Researcher: Which surface of the target does the binder cover?

Modeller: The target is the delta subunit of mitochondrial ATP synthase from Dictyostelia. The binder, an 85-residue minibinder, lies across strands bearing aromatic and aliphatic side chains, and reaches the adjoining loops and a helix. All structures and binding outcomes here are computed from models of the complex, not measured.

Researcher: The target sequence is: MIRSIIKSSNNLLKSNVAINSNKRFFATEASATSDLLTFSLLSPHQTIYKDKKAQLVTLPGAKGIFGVAKNHVPRIAELKPGVIQINHENGDLEKFFISGGFAFVNPDASCYINTIEAVPIDQLDAEEVKNGLARYTQLYNDAQEENAKAVALIGLETYQQMAFACGVSA

The starting binder is: GKFKLTLKVPPLDDEEDPRYIFSFVSKDKIKVIQVDKDGNPLEPSLEIEAPLTKEMIYKLYLMAEEYLGEEKGEEFLKELKKIAQ

Predicted structure:
């Protein structure tokens, strides 16, 4: 009785899925249930997400903002300071500010996002952002050695993007 | 010598997780390649070359230091200085 109910349901799904599950027709099944990316969001001291399903992840690429979905071509991308947007499996929208990093879009529809720093947007403190802007402006102005000045400039640009993300006038 | 920065998904140390090697190609270029735990390219292989800009240098330094520790960050700067000559 239970086996017959399961068999009836499985026969319908099996004829649609099992025949075509490992080929192009599996993409049709994925379209019906959702085109989900598997992504991981990482920082040096914390795994924020591991193998999480998402509809889309939007990333601040060095060459422009780009979105990653399940069928995105494999890519290694440099990330600049900016906002990551996650459209979660359930449709919830989540945003993080990142100070940069790399995105690795793998051939198997997985994506690794290795950040240097990542903070939920709603945890940004406007006064701390203003203080960081002032500190990095001074470091940039005081830097004598070319590499130190470049590092200070990167920090300054990071705080400028952070201010933009949280609505602080720089 | 070649500088190698291997990233994997910490703290999730799965042997099947891919790794990414960053190597200096020249003073102006860096290569990134996806490899397995033994350093062999995966199938299918994923690799790119990118400009070795000051921004890239800073990001790689911070990634080396923050993910792999202060000594690795210092090693990165030493190797960078050698290729900048």
């Amino acid at each position: 009785m239970i086996r017959s109910i399961i068999k009836s349901s499985n026969n319908l799904l099996k004829s649609n899925v099992a025949i075509n599950s490992n080929k192009r027709f599996f993409a049709t099944e994925a379209s019906a249930t959702s085109d989900l990316l598997t992504f991981s969001l990482l920082s040096p001291h914390q795994t924020i997400y591991k193998d999480k399903k998402a509809q889309l992840v939007t990333l601040p690429g060095a060459k422009g903002i780009f979105g990653v979905a399940k069928n995105h071509v494999p890519r290694i991308a440099e990330l600049k300071p900016g906002v990551i947007q996650i459209n979660h499996e359930n449709g919830d929208l989540e945003k993080f500010f990142i100070s940069g990093g790399f995105a690795f879009v793998n051939p198997d529809a997985s994506c690794y996002i290795n950040t240097i720093e990542a903070v939920p947007i709603d945890q940004l403190d406007a006064e701390e952002v203003k203080n960081g802007l002032a500190r990095y402006t001074q470091l940039y102005n005081d830097a004598q050695e070319e590499n130190a000045k470049a590092v200070a400039l990167i920090g300054l640009e990071t705080y400028q993007q952070m201010a933009f993300a949280c609505g602080v006038s720089a | 010598g070649k500088f190698k920065l291997t990233l994997k998904v910490p703290p999730l140390d799965d042997e099947e997780d891919p790794r990414y090697i960053f190597s200096f190609v020249s003073k102006d270029k860096i290569k990134v390649i996806q490899v397995d735990k033994d350093g062999n390219p995966l199938e299918p292989s994923l690799e790119i070359e990118a400009p070795l800009t000051k921004e890239m240098i800073y990001k790689l330094y911070l990634m080396a230091e923050e993910y792999l520790g202060e000594e690795k960050g210092e090693e990165f700067l030493k190797e960078l200085k050698k290729i900048a000559q």

In a binder loop, P11 rests against target T47. What does P11L do?

Modeller: It brings a large predicted gain and becomes the running best. The binder shifts, L11 settles among target L42, F104, Y112 and N114, and binder I21 also reaches F104 and N114. Leucine probably fills this largely hydrophobic patch better than the compact proline ring can.

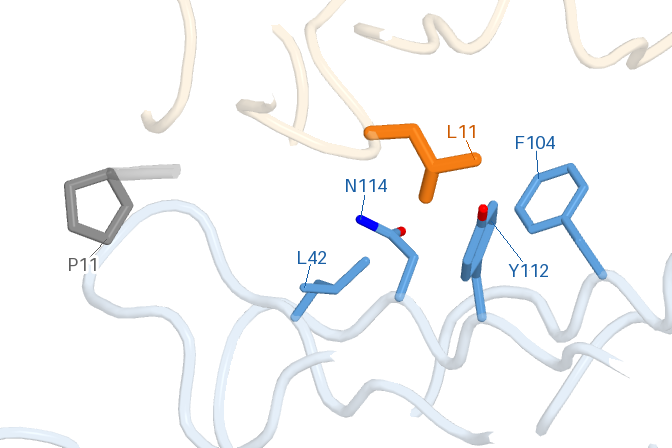
P11L near target L42, F104, Y112 and N114, with the old binder overlaid on the new pose; the old side chain is gray, the new orange and target residues blue. In every panel, a dashed line is a polar contact in that particular model; the description keeps to bonds found in a majority of the models.

Researcher: In the binder's first helix, M56 touches target E78 and F102, L62 grazes target I2 and I116, and E65 has no lasting contact. How about M56K+L62W+E65W?

Modeller: That mutant scores below the running best. K56 forms a salt bridge with target E78 but leaves F102, while W62 meets target S99, I116, E117 and I154. W65 stays free. The binder moves and its L11 loses target F104 and N114, which may outweigh the additions.

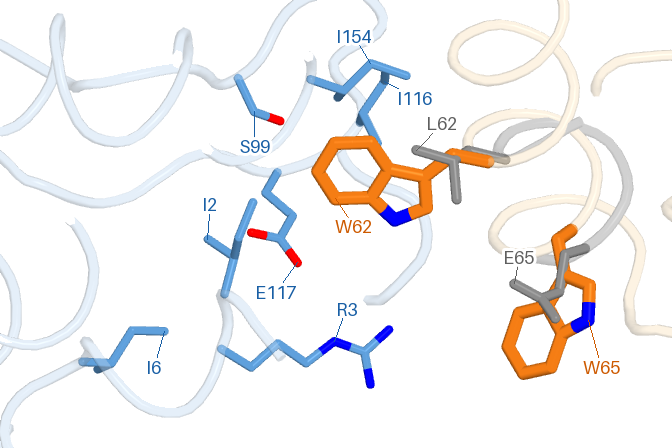
L62W and E65W, with target S99, I116, E117 and I154 among the residues shown.

Researcher: Take D13L+Q34D+L46I+E66L. What do the old residues touch?

Modeller: D13 brushes target K50, and Q34 hydrogen-bonds to target N106 while touching F104 and Y112. L46 lies on target P74 and I76, and E66 on target P44 and I116. The mutant is strongly disfavored by the calculation. It cannot be placed reliably, so there are no new contacts to explain the loss.

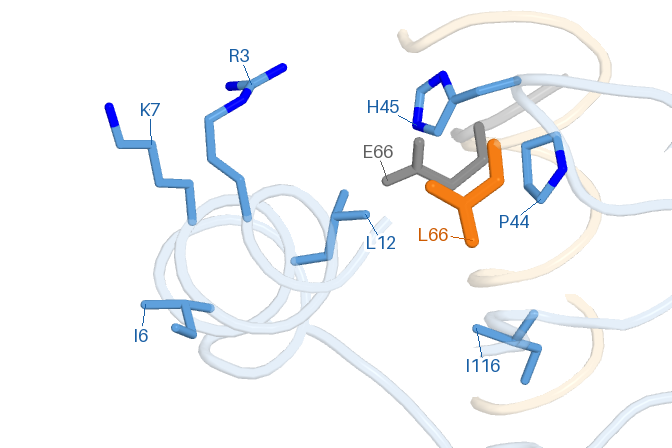
E66L, with target residues including P44, H45 and I116.

Researcher: L11A+L46P+L60F+E66A changes binder L46 and E66 again, along with L11 on its aromatic patch and L60, which has no steady partner. How does it fare?

Modeller: It is predicted to bind far more weakly. In a shifted pose, A11 only skims target L42 and T47. P46 keeps target I76 and A66 keeps I116, while F60 finds target F102. Trimming several contacting side chains plausibly costs more than the phenylalanine adds.

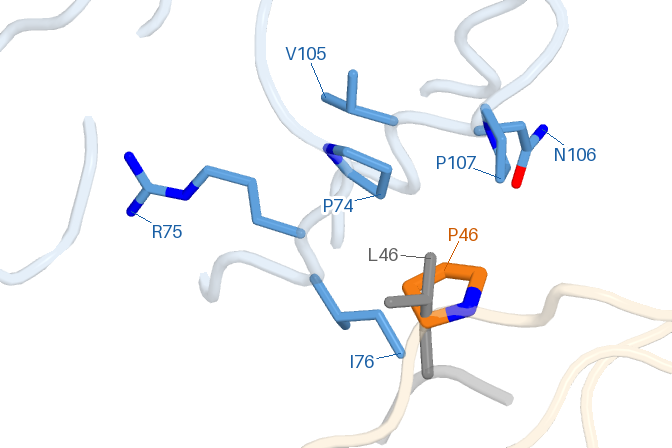
L46P beside target P74, R75, I76, V105, N106 and P107.

Researcher: Binder I21 touches target F104 and N114, K54 touches A150, and Y67 lies on target P44 and hydrogen-bonds to N114. What about I21M+K54F+Y67M?

Modeller: The predicted loss is large. F54 spreads over N147, A150, V151 and I154 of the target helix, but the binder shifts, M21 disengages and M67 keeps only target P44. The looser hold on the target's strands may be responsible.

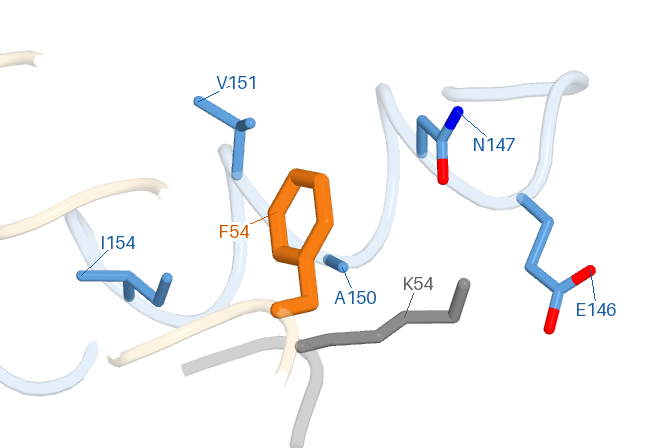
K54F with target E146, N147, A150, V151 and I154.

Researcher: E70, in the binder's second helix, makes no stable target contact. What happens with E70F?

Modeller: It scores far below the running best. F70 finds no partner either, yet the pose changes and binder L11 and I21 both leave target F104. The local contacts do not explain why.

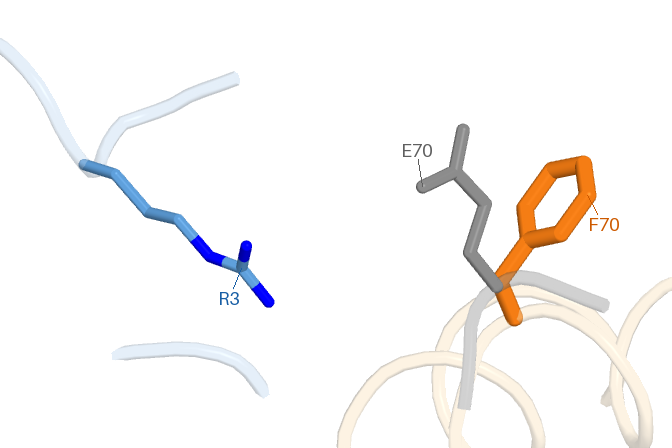
E70F with target R3.

Researcher: And E66L alone, replacing the glutamate against target P44 and I116?

Modeller: That swap is predicted to diminish binding sharply. L66 retains only target P44, and as the binder moves, its L11 loses target L42 and N114 and its I21 loses F104. A longer, polar side chain may help keep this edge in place.

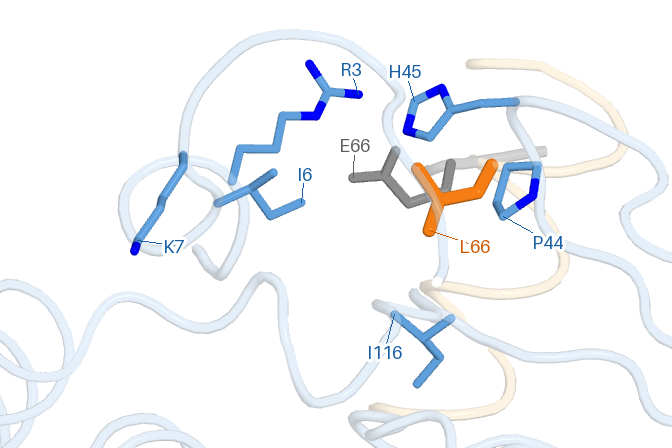
E66L with target R3, I6, K7, P44, H45 and I116.

Researcher: Binder L12 touches target L42 and Y112, I48 touches I76 and A77, and K54 touches A150. How does L12N+I48L+K54T compare?

Modeller: It is predicted to bind more tightly, so these swaps join P11L in the running best. N12 hydrogen-bonds to target Y112, L48 reaches from its strand to target I76, E78 and F102, and T54 stays on A150. Binder D13 gains a hydrogen bond to target T47 and a salt bridge to K50, although L11 loses target L42 and N114. The polar loop contacts and leucine's different branching could both contribute.

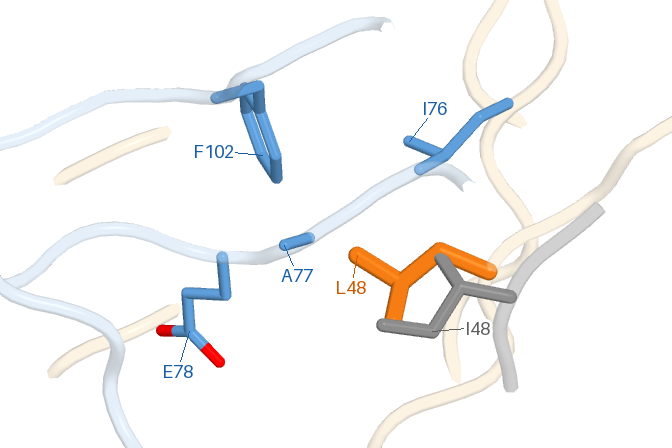
I48L with target I76, A77, E78 and F102.

Researcher: On that same binder strand, A50 only just reaches target E78. What does A50M give?

Modeller: A large predicted loss. M50 contacts target E78 and F102, but the binder is displaced: L11 leaves target F104 and Y112, and D13 loses its hydrogen bond to T47. In this background, the extra bulk seems hard to fit without disturbing the loop.

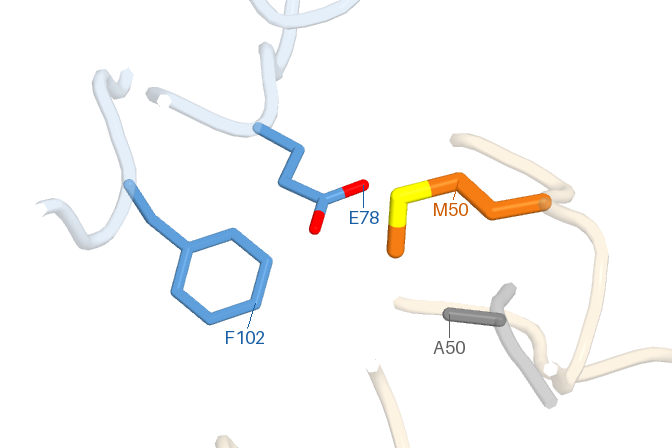
A50M with target E78 and F102.

Researcher: Consider S23F+A50M+L62P+E65K. Besides that alanine, it replaces binder S23 and E65, both without steady contacts, and L62, which grazes target I116.

Modeller: This mutant is favored by the calculation, and all four swaps enter the running best. F23 meets target F102, and M50 touches E78 and F102, now without dislodging binder L11. P62 still grazes target I116, K65 stays free, and binder P10 gains a backbone hydrogen bond to target N114. The companion swaps apparently offset or accommodate the methionine, perhaps through joint packing around F102, but none is tested alone.

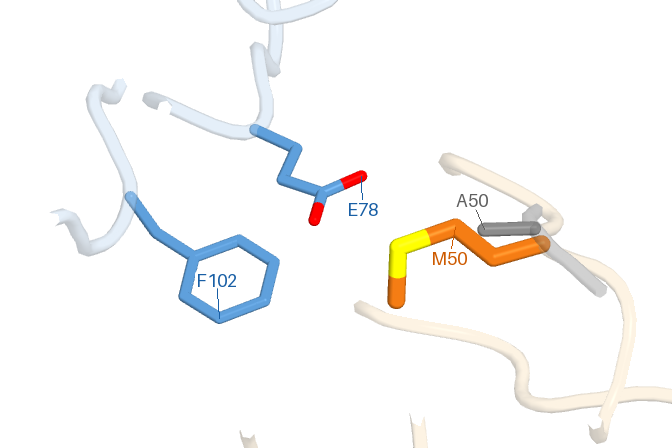
A50M in the combined mutant, with target E78 and F102.

Researcher: Binder S26 sits on a strand with no regular target partner. Does S26I matter?

Modeller: Predicted binding is about the same, and the running best keeps serine. I26 also stays off the interface, which probably explains it.

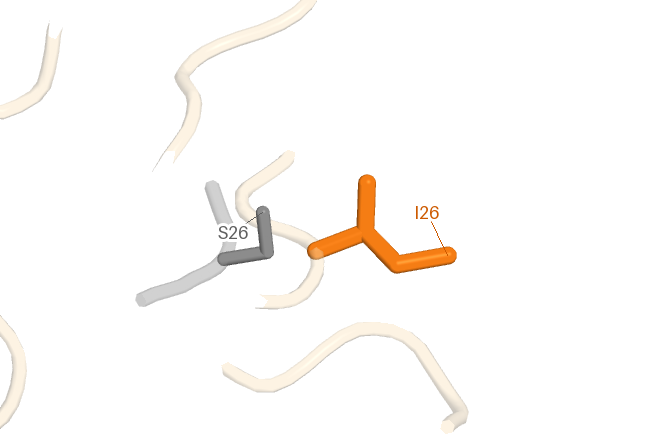
S26I, with no target residue near enough to draw.

Researcher: Now binder L11 touches target F104 and Y112, F23 touches F102, M50 touches E78 and F102, and G73 is uninvolved. What of L11P+F23P+M50A+G73A?

Modeller: It scores far below the running best. The pose moves, P11 touches only target L42, and the other three new residues make no steady contact. Lost packing on the target's aromatic rings is a likely cause, and proline may also disrupt the binder strand at position 23.

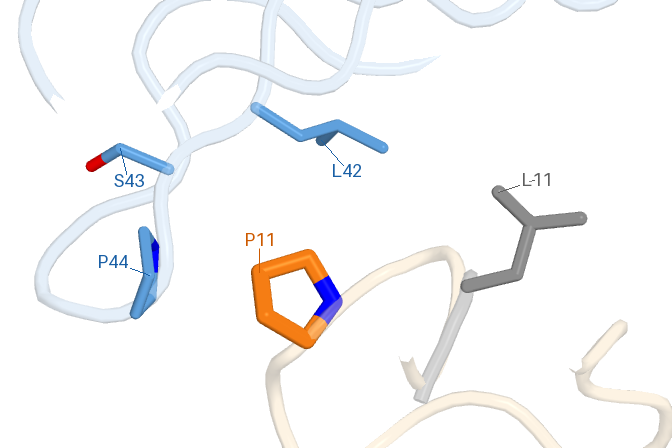
L11P with target L42, S43 and P44, the old binder overlaid on the new pose.

Researcher: What is replaced in N12M+D13Y+V32D+L48I, and with what result?

Modeller: N12 lies on target Y112, and D13 hydrogen-bonds to target T47 and K50, the latter a backbone bond. V32 touches target F102 and F104, and L48 touches I76 and F102. The mutant is predicted to bind much more weakly. Its placement is too uncertain to read contacts from, though an aspartate facing two phenylalanines would plausibly be costly.

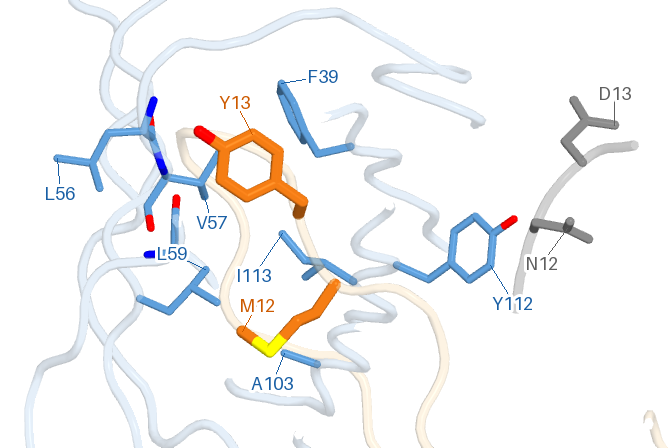
D13Y and N12M overlaid on the earlier design's pose, with target residues including F39, V57, Y112 and I113.

Researcher: What about L11A by itself, at the leucine against target F104 and Y112?

Modeller: It is a predicted loss. A11 makes a backbone hydrogen bond to target N114 but no longer packs against either ring, and binder Y67 loses its own bond to N114. This suggests that leucine's hydrophobic bulk matters, beyond simply removing proline.

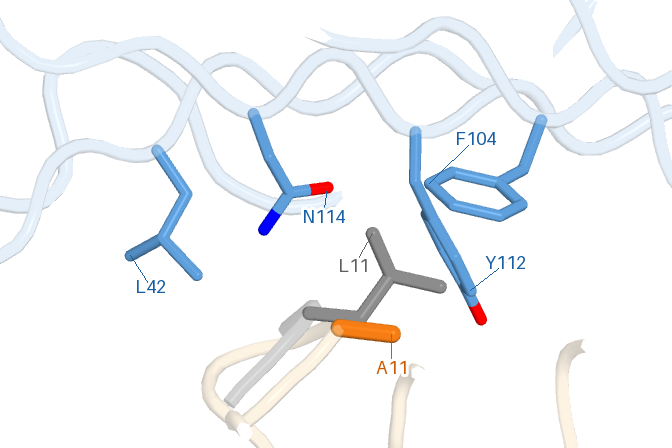
L11A with target L42, F104, Y112 and N114.

Researcher: And V32Y, where the binder's valine meets target F102 and F104?

Modeller: The calculation strongly disfavors it. Y32 keeps both rings, adds target I76 and hydrogen-bonds to the backbone of E78. However, binder I21 loses target N114, L48 loses F102 and M50 loses E78. The larger ring probably makes its contacts by crowding its neighbors.

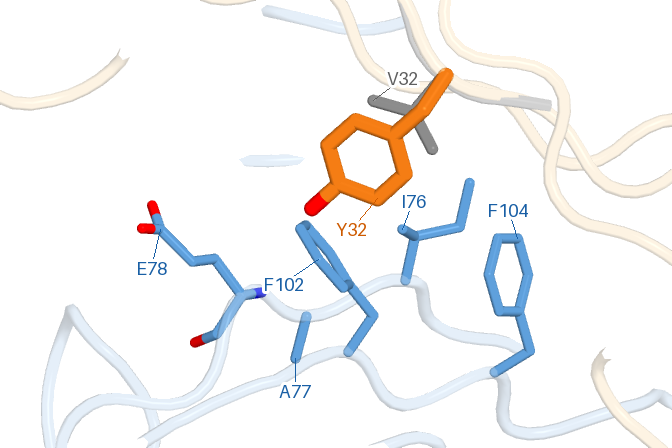
V32Y with target I76, A77, E78, F102 and F104, the old binder overlaid on the new pose.

Researcher: Next door, binder I33 lightly touches target I76 and F104. How does I33V score?

Modeller: Roughly level with the running best, so it is not carried forward. V33 makes the same glancing contacts, suggesting that the missing methyl group does little here.

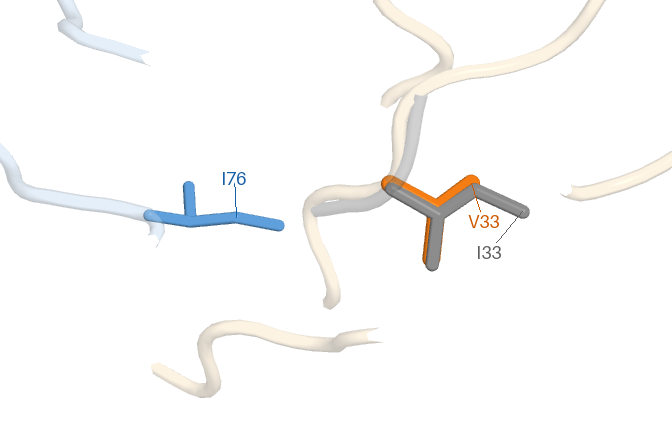
I33V with target I76.

Researcher: Which design is best overall?

Modeller: The one carrying P11L+L12N+S23F+I48L+A50M+K54T+L62P+E65K. It is predicted to bind far more tightly than the start, with a confidently modelled interface.

Its sequence is: GKFKLTLKVPLNDDEEDPRYIFFFVSKDKIKVIQVDKDGNPLEPSLELEMPLTTEMIYKLYPMAKEYLGEEKGEEFLKELKKIAQ

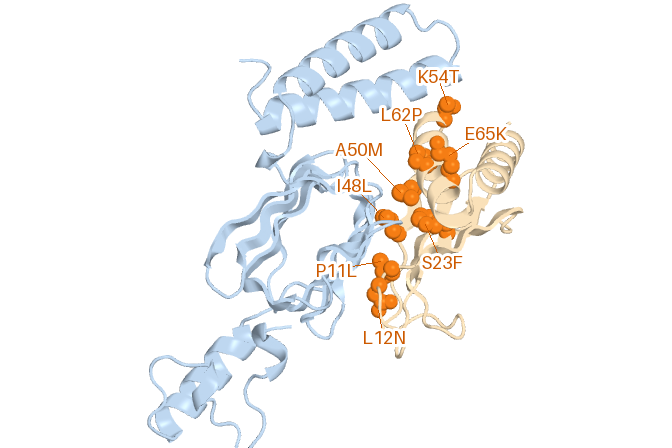
The final complex, with the target pale blue, the binder pale orange and side chains that differ from the start as orange spheres.

Researcher: What does this target want from a binder?

Modeller: The predictions favor closely fitted hydrophobic cover over target F102, F104 and Y112. The clearest case is leucine at binder position 11, preferred to proline or alanine. At binder position 32 they favor compact valine over tyrosine, and probably over aspartate. Binder I21, F23, L46 and L48 extend the cover as far as target I76, though their support comes from combined swaps. M50 is favored only in company.

Around that center, the favored design has polar partners: binder N12 at target Y112, D13 at T47, Q34 at N106 and Y67 at N114. Binder position 66, beside target P44 and H45, is predicted to do better with glutamate than leucine. The calculations argue against stripping the central side chains, assuming that a noncontacting position such as binder E70 is free to change, or adding bulk that gains local contacts while unseating the rest of the interface.